The target was a HEAT repeat domain-containing protein from Xanthomonadales.

Target sequence: MRIAPFLLLLAAGAAWAQQPPADPDEAKRVVLRYTRALEVDPLAETAPRARRMLIEWLEGTQDYTVVVCDILGPIPAEKPPHSAELLVQQMFGNVAYQIEHPGEKNRDRLQVAGVESMLKSYSAILAEDDKARIPYLDGLLAEKKQGRLAQHMAPIIAKGCAGKK

Starting nanobody, numbered sequentially like the target: QVQLVESGGGLVQAGGSLRLSCAASGITGVLISMGWYRQAPGKERELVAGIDTITDETYYADSVKGRFTISRDNAKNTVYLQMNSLKPEDTAVYYCAARVLDGRSTFYWGQGTQVTVSS

Folding the sequences together gives this model.
Amino acid sequence: MRIAPFLLLLAAGAAWAQQPPADPDEAKRVVLRYTRALEVDPLAETAPRARRMLIEWLEGTQDYTVVVCDILGPIPAEKPPHSAELLVQQMFGNVAYQIEHPGEKNRDRLQVAGVESMLKSYSAILAEDDKARIPYLDGLLAEKKQGRLAQHMAPIIAKGCAGKK
Amino acid sequence: QVQLVESGGGLVQAGGSLRLSCAASGITGVLISMGWYRQAPGKERELVAGIDTITDETYYADSVKGRFTISRDNAKNTVYLQMNSLKPEDTAVYYCAARVLDGRSTFYWGQGTQVTVSS
């Protein structure tokens, strides 16, 4: 089957110049470091390269799975500013949580961890560009500030992850 | 169900132009790249052009650089291939492809659209 080699070539830009470490434990540390860096400075000049490296690591890992659920309301369809970066940030936050909590399998906890990482990047984006406001995420930020994000997300996750495994 | 629908193929004289479009629908994971492949009779399918949908970085095969331009409409999960200065060697079935990440990376193909360049 010749299709598989072509998958690797579509994403092969400059990202291959800085490959993840071969040591799995060192790769996990690098994944955590880049995930947190993107929460702090999601619009840095280095951010596109960090995202590409994280995506390539996620595609290649056999130790972790990130389920993408329909929990972000209108964002995937409306594609507000920075939506692509925010969509992948939830995946990075999810897998970062799994790395930090070995054996954690609770769907809701993993999905909320992803949303929390995304909201940190969203807040950092707003600090640099208040015109990038996304009402759905403002609502989630308000719930987080009141300590109710997990409670708020629970019915959304139950519906949005239905049939996914 | 992810579906990729190509349009814009056809018959054109050498030196002419065509514009291909590909609309993606039914994506439930995260779209990370889209692109165009082509396959001529008796040849392997080859990458023509691609775009990273997170960073907007583009890629071109050497045989099409300077003649073909890939672009996308960010709002619509739609990718375009502007093909100028077409040559008989560009005759092939052109396939849209998309890479979607949901747990694992999955590569989706369109049905293909025929491009024929007559001399």
């Amino acid at each position: 089957m010749r299709i598989a080699p072509f998958l690797l070539l579509l994403a092969a830009g400059a990202a291959w110049a800085q490959q993840p470490p071969a040591d799995p434990d060192e790769a996990k540390r690098v994944v955590l470091r880049y995930t947190r860096a993107l929460e702090v400075d999601p619009l840095a000049e280095t951010a596109p390269r960090a995202r590409r490296m994280l995506i390539e690591w996620l595609e290649g890992t056999q130790d972790y799975t990130v389920v993408v659920c329909d929990i972000l309301g209108p964002i995937p369809a409306e594609k507000p500013p920075h939506s692509a970066e925010l969509l992948v940030q939830q995946m990075f936050g999810n897998v970062a949580y799994q790395i930090e909590h070995p054996g954690e399998k609770n769907r809701d906890r993993l999905q909320v961890a992803g949303v929390e990482s995304m909201l940190k990047s969203y807040s950092a984006i707003l600090a640099e560009d208040d015109k990038a406001r996304i009402p759905y995420l403002d609502g989630l930020l308000a719930e987080k500030k009141q300590g109710r994000l997990a409670q708020h997300m629970a019915p959304i996750i139950a519906k949005g992850c239905a049939g996914k495994k | 169900q992810v579906q990729l629908v190509e349009s814009g193929g056809g018959l054109v004289q050498a030196g002419g132009s065509l514009r291909l479009s590909c609309a993606a629908s039914g994506i439930t994971g995260v779209l990370i790249s889209m692109g165009w492949y082509r396959q001529a009779p008796g040849k392997e399918r080859e990458l023509v052009a691609g775009i990273d949908t997170i960073t907007d970085e583009t890629y071109y095969a050497d045989s099409v650089k300077g003649r073909f331009t890939i672009s996308r409409d960010n709002a619509k999960n739609t990718v375009y291939l502007q093909m100028n200065s077409l040559k008989p060697e560009d005759t092939a079935v052109y396939y849209c492809a998309a890479r979607v990440l949901d747990g694992r990376s999955t590569f989706y193909w369109g049905q293909g659209t025929q491009v024929t360049v007559s001399s």

All structures and binding outcomes described here came from computation, and none was measured in an experiment.

## Mutant 1: position 99

Changing arginine 99 to leucine in the binder's CDR3 loop gave much lower predicted affinity than the starting design. Arg99 had rested against target Leu7 and formed a salt bridge with target Glu59. Leucine cannot pair with an acid, so losing the charge may have mattered, although the mutant could not be placed reliably on the target. The edit was dropped.

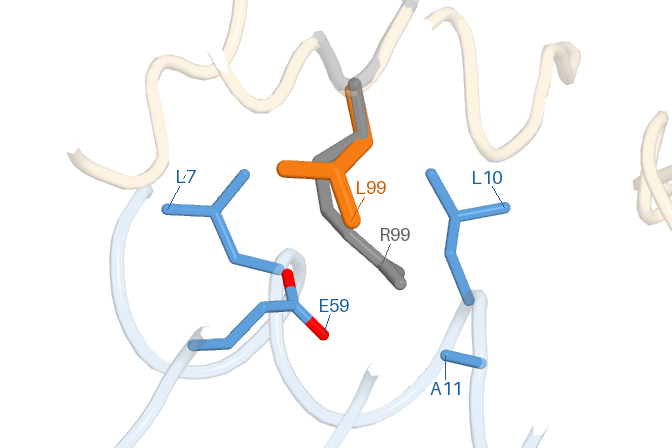
Arginine 99 to leucine, overlaid on the earlier pose near target Leu7 and Glu59, with the old side chain gray, the new one orange and target residues blue. Throughout, dashed lines are the polar contacts of just the one model drawn; the description keeps to bonds found in a majority of the models.

## Mutant 2: positions 33, 102 and 103

Serine 33 to arginine in CDR1, with aspartate 102 to histidine and glycine 103 to asparagine in CDR3, left predicted affinity about the same. Ser33 had only grazed target Leu10, whereas Arg33 lay against Phe6 and Leu10 and paired with Glu59. His102 touched target Lys164 but lacked the aspartate's salt bridge to it and its contacts with Val68. Asn103 traded a backbone hydrogen bond with target Val66 for contact with Thr65 and a bond to the Lys165 backbone.

The binder shifted, separating its Asp52 from target Arg52 and its Phe107 from Leu10. Gains and losses apparently balanced, and the starting design was retained.

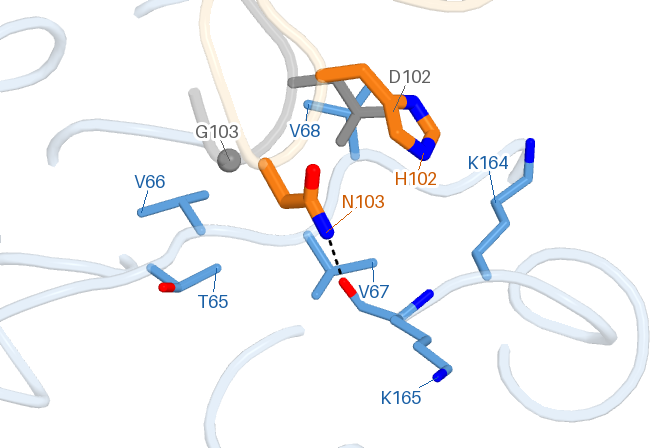
Aspartate 102 to histidine and glycine 103 to asparagine, beside target Thr65 to Val68, Lys164 and Lys165.

## Mutant 3: position 101

Predicted affinity was far lower with leucine 101 changed to serine in CDR3. The leucine had sat against target Leu58 and Met91, a nonpolar patch that a small polar side chain would probably cover poorly. No dependable binding arrangement emerged, and the edit was discarded.

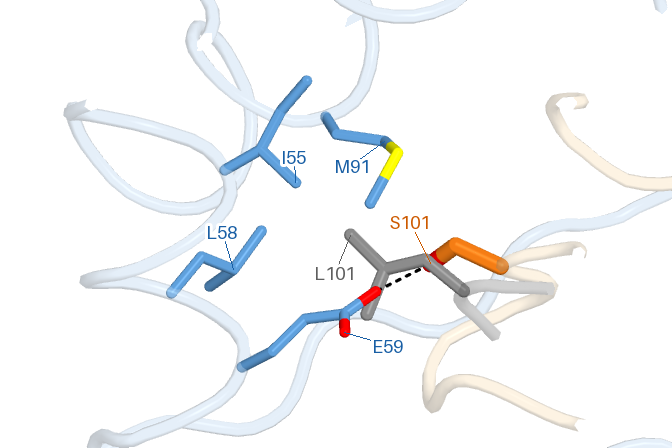
Leucine 101 to serine, near target Ile55, Leu58, Glu59 and Met91.

## Mutant 4: position 107

Phenylalanine 107 to valine, in CDR3, produced higher predicted affinity. The aromatic ring had touched target Leu10, but the valine made no consistent contact and the binder shifted. The contacts did not explain the gain, though a smaller side chain may have allowed better seating elsewhere. This mutant became the best design so far.

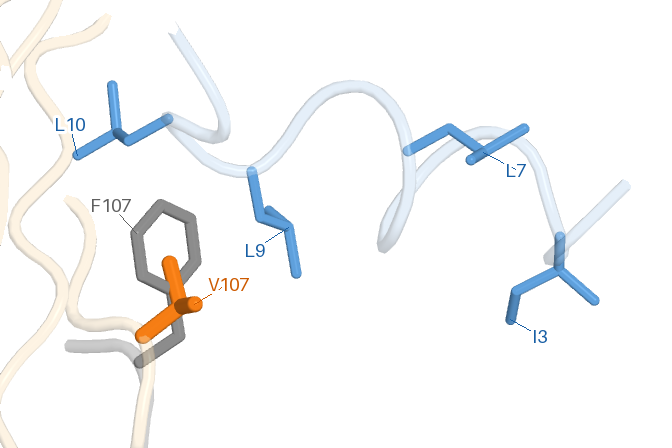
Phenylalanine 107 to valine, near target Ile3, Leu7, Leu9 and Leu10.

## Mutant 5: positions 59, 105 and 107

Combining tyrosine 59 to leucine in CDR2 with serine 105 to asparagine and valine 107 to leucine in CDR3 made predicted affinity much lower. Of the original residues, only Ser105 had steadily engaged the target, nestling against Glu59 and hydrogen-bonding to it. That made it a plausible source of the loss, but the edits were not separated and the modelled complex was unreliable. None was kept.

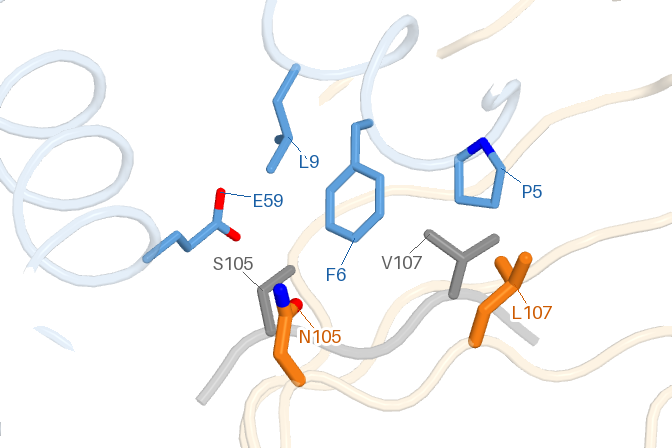
Serine 105 to asparagine and valine 107 to leucine, near target Pro5, Phe6, Leu9 and Glu59.

## Mutant 6: position 105

On its own, serine 105 to tyrosine also led to far lower predicted affinity. Tyrosine retains a hydroxyl but carries it at the end of a bulky ring, which probably could not reproduce the serine's close hydrogen bond with target Glu59. The mutant's placement was too uncertain to confirm this, and serine stayed.

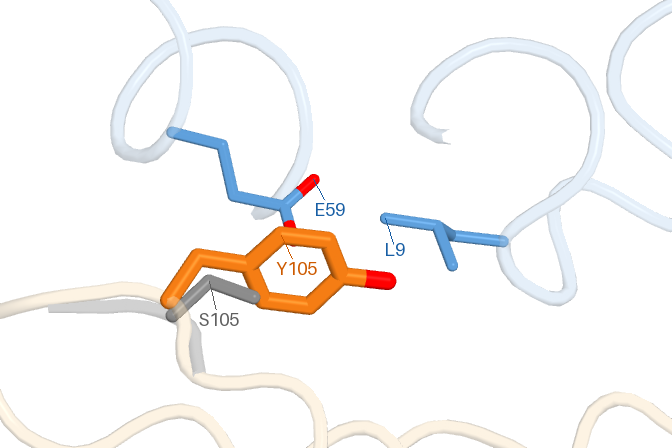
Serine 105 to tyrosine, overlaid on the earlier pose near target Leu9 and Glu59.

## Mutant 7: position 101

With leucine 101 changed to tryptophan, predicted affinity was higher. In the best design so far, the leucine had touched target Ile55, Leu58 and Met91. Tryptophan gave up Ile55, kept the other contacts, reached Glu59 and Val66, and hydrogen-bonded to the Val66 backbone. Binder Gly103 also gained a backbone hydrogen bond to target Thr65.

A broad ring with an NH donor seemed well suited to a nonpolar patch bordered by exposed backbone. Trp101 was carried forward alongside Val107.

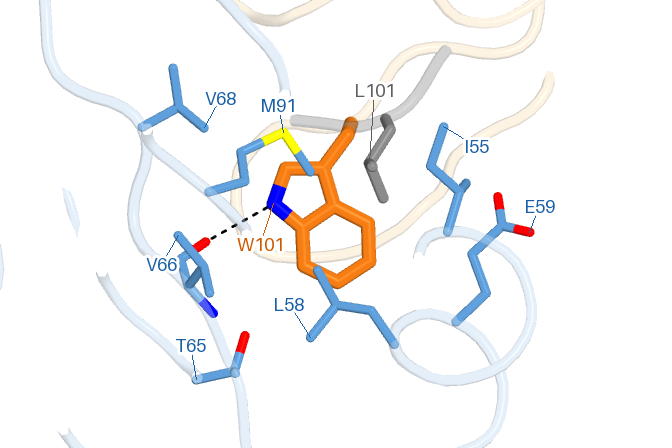
Leucine 101 to tryptophan, among target Ile55, Leu58, Glu59, Val66 and Met91.

## Mutant 8: position 101

Tryptophan 101 to alanine resulted in much lower predicted affinity. Alanine touched target Val68 and Met91 but lost Leu58, Glu59 and Val66, hydrogen bond included. The bond from binder Gly103 to target Thr65 also disappeared, and a new contact between binder Ile54 and target Ile55 did not compensate. As with serine, the side chain was probably too small for the site, so tryptophan remained.

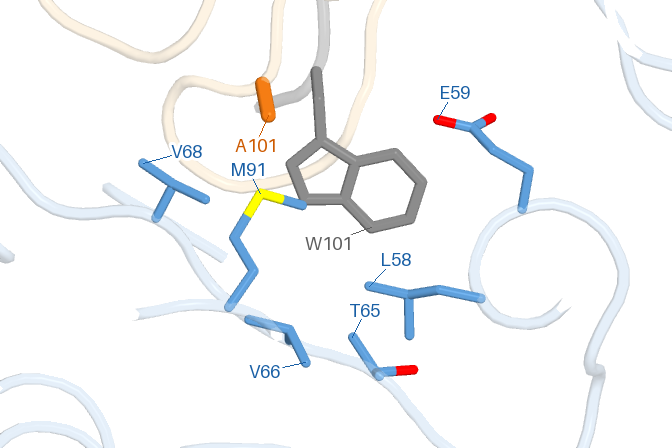
Tryptophan 101 to alanine, near target Leu58, Glu59, Val66, Val68 and Met91.

## Mutant 9: position 105

Predicted affinity was lower after serine 105 was changed to alanine. The alanine still touched target Glu59 but had no hydroxyl to bond with it. Together with the tyrosine result, this suggested that both small size and a hydrogen-bond donor mattered here. The edit was not adopted.

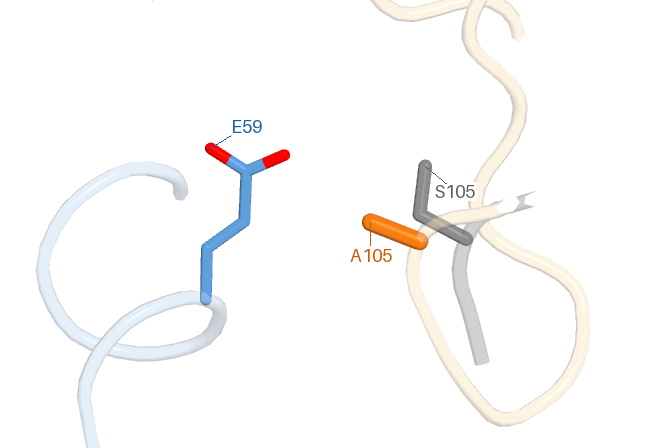
Serine 105 to alanine, beside target Glu59.

## Mutant 10: position 103

Glycine 103 to leucine gave lower predicted affinity than the best design so far. Contact with target Thr65 and Val67 replaced the glycine's backbone hydrogen bond to Thr65. As the binder shifted, its Tyr59 met target Leu9 and its Asp102 formed a backbone bond with target Val68. These added contacts did not account for the decline, and glycine was retained.

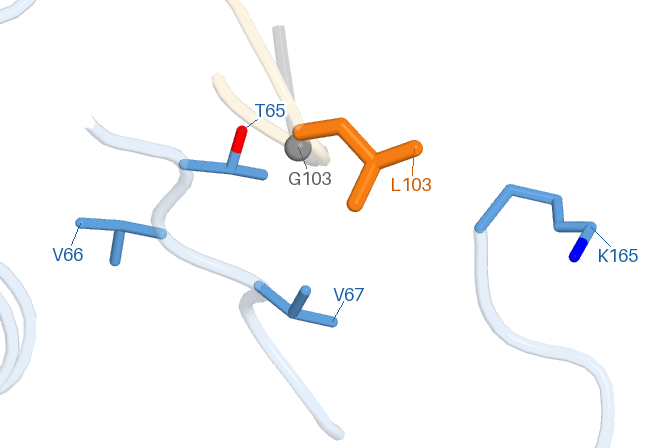
Glycine 103 to leucine, near target Thr65, Val66, Val67 and Lys165.

## Mutant 11: positions 29, 57 and 99

The mutant carrying glycine 29 to alanine in CDR1, glutamate 57 to threonine in CDR2 and arginine 99 to glycine had far lower predicted affinity. Gly29 had only brushed target Val68, while Glu57 and Arg99 had formed salt bridges with target Arg52 and Glu59, respectively. Removing those charges was a likely cause, but no single edit could be blamed and no trustworthy pose was found. All were discarded.

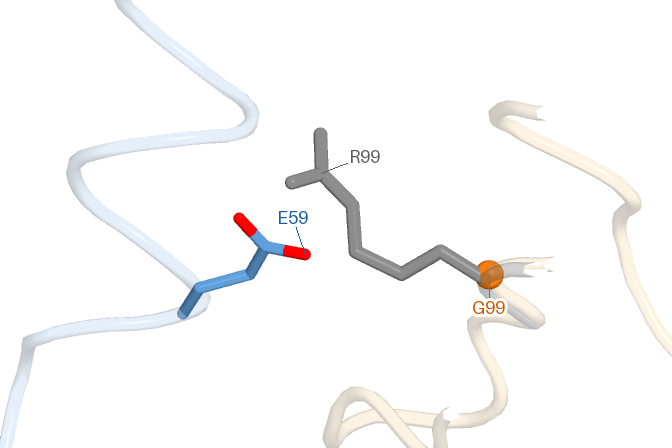
Arginine 99 to glycine, overlaid on the earlier pose beside target Glu59.

## Mutant 12: positions 33, 102 and 103

Serine 33 to arginine, aspartate 102 to histidine and glycine 103 to asparagine, now applied with Trp101 and Val107 present, yielded higher predicted affinity. Ser33 had made no lasting contact, but in the shifted complex Arg33 took over the salt bridge to target Glu59 from Arg99. His102 exchanged the aspartate's salt bridge with target Lys164 for a backbone-to-backbone hydrogen bond with Val68. Asn103 leaned on target Val67, and the glycine's bond to Thr65 was lost.

The same edits had been neutral in mutant 2, so their value apparently depended on the surrounding CDR3 residues. None could be credited individually, and together they formed the new best design so far.

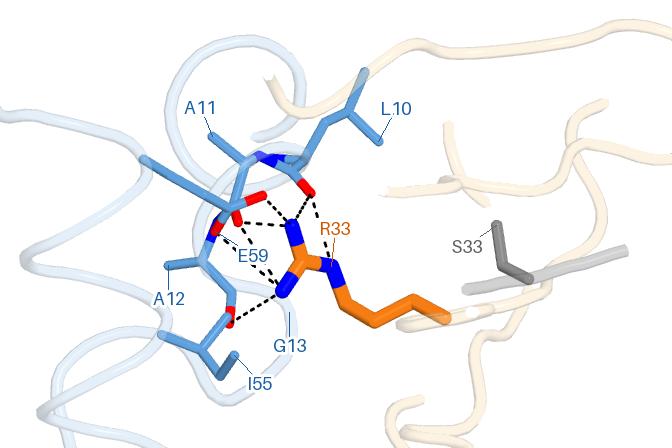
Serine 33 to arginine, near target Leu10, Ile55 and Glu59.

## Mutant 13: position 53

Threonine 53 to isoleucine, in CDR2, left predicted affinity essentially unchanged. Both residues made only marginal contact with target Ala84, suggesting a peripheral position. Binder Ile54 gained contact with target Arg51 and Ile55, while binder Ile32 lost contact with Ile55. The edit was not carried forward.

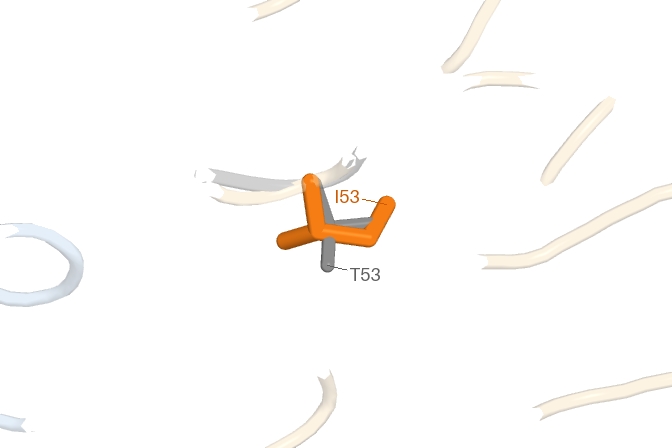
Threonine 53 to isoleucine, with no target residue close enough to be drawn.

## Mutant 14: position 54

Lower predicted affinity followed the change of isoleucine 54 to leucine in CDR2. Both side chains met target Ala84 and Val88, so the contacts offered no explanation. The binder did shift, perhaps because leucine's different branching fitted the helical surface less well. Isoleucine was kept.

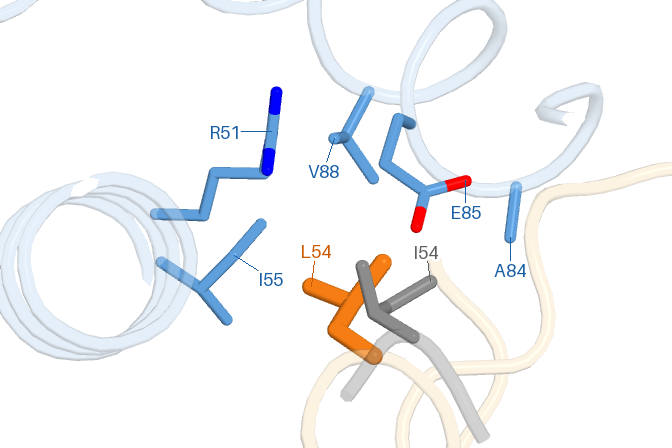
Isoleucine 54 to leucine, near target Arg51, Ile55, Ala84 and Val88.

## Mutant 15: position 30

Valine 30 to aspartate, in CDR1, made predicted affinity much lower. The valine had fitted against target Val68, Leu87 and Met91, where burying a charge would probably be costly. The binder adopted a different pose, with Asp30 touching target Arg49 and Met53 and pairing with Arg52, but also lying near the like charge of Glu56. The edit was rejected.

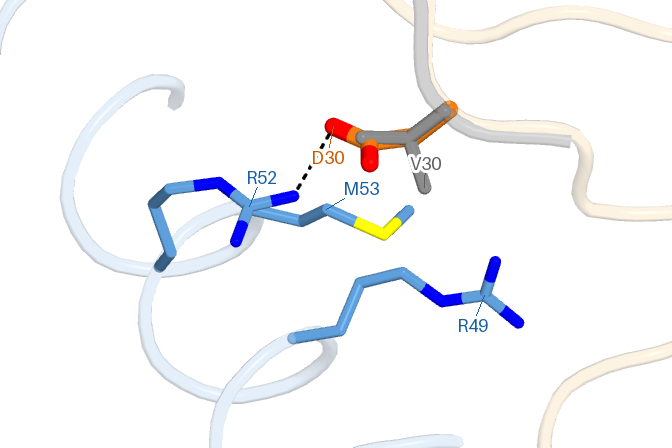
Valine 30 to aspartate, with the old binder overlaid on the new pose near target Arg49, Arg52 and Met53.

## The resulting design

Mutant 12 was the best overall, with a confidently modelled interface and far higher predicted affinity than the start. It differed by Arg33, Trp101, His102, Asn103 and Val107.

Final sequence: QVQLVESGGGLVQAGGSLRLSCAASGITGVLIRMGWYRQAPGKERELVAGIDTITDETYYADSVKGRFTISRDNAKNTVYLQMNSLKPEDTAVYYCAARVWHNRSTVYWGQGTQVTVSS

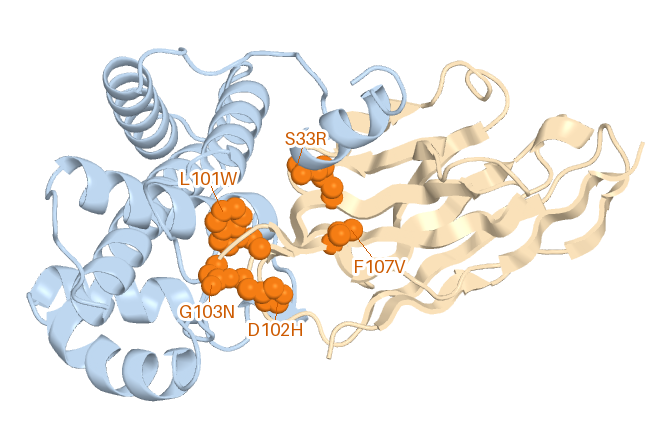
The final complex, with the target pale blue, the binder pale orange and side chains that differ from the start as orange spheres.

The predictions favored nonpolar coverage of the surface around target Met91. Binder position 101 did best with tryptophan, which spanned Leu58 and Met91 and bonded to the Val66 backbone. Valine suited position 30, against target Val68, Leu87 and Met91, and isoleucine suited position 54, against Ala84 and Val88.

At target Glu59, they favored a small hydrogen-bond donor, Ser105, and an arginine partner, supplied first from position 99 and later from 33. Binder Glu57 remained paired with target Arg52, though it was never tested alone. His102 and Asn103, lying along target Val67 and Val68, helped only as a group with Arg33, once Trp101 and Val107 were present.

The predictions argued against small residues at 101, a negative charge at 30, tyrosine or alanine at 105, leucine at 54 or 103, phenylalanine rather than valine at 107, and leaving target Glu59 without a positive partner.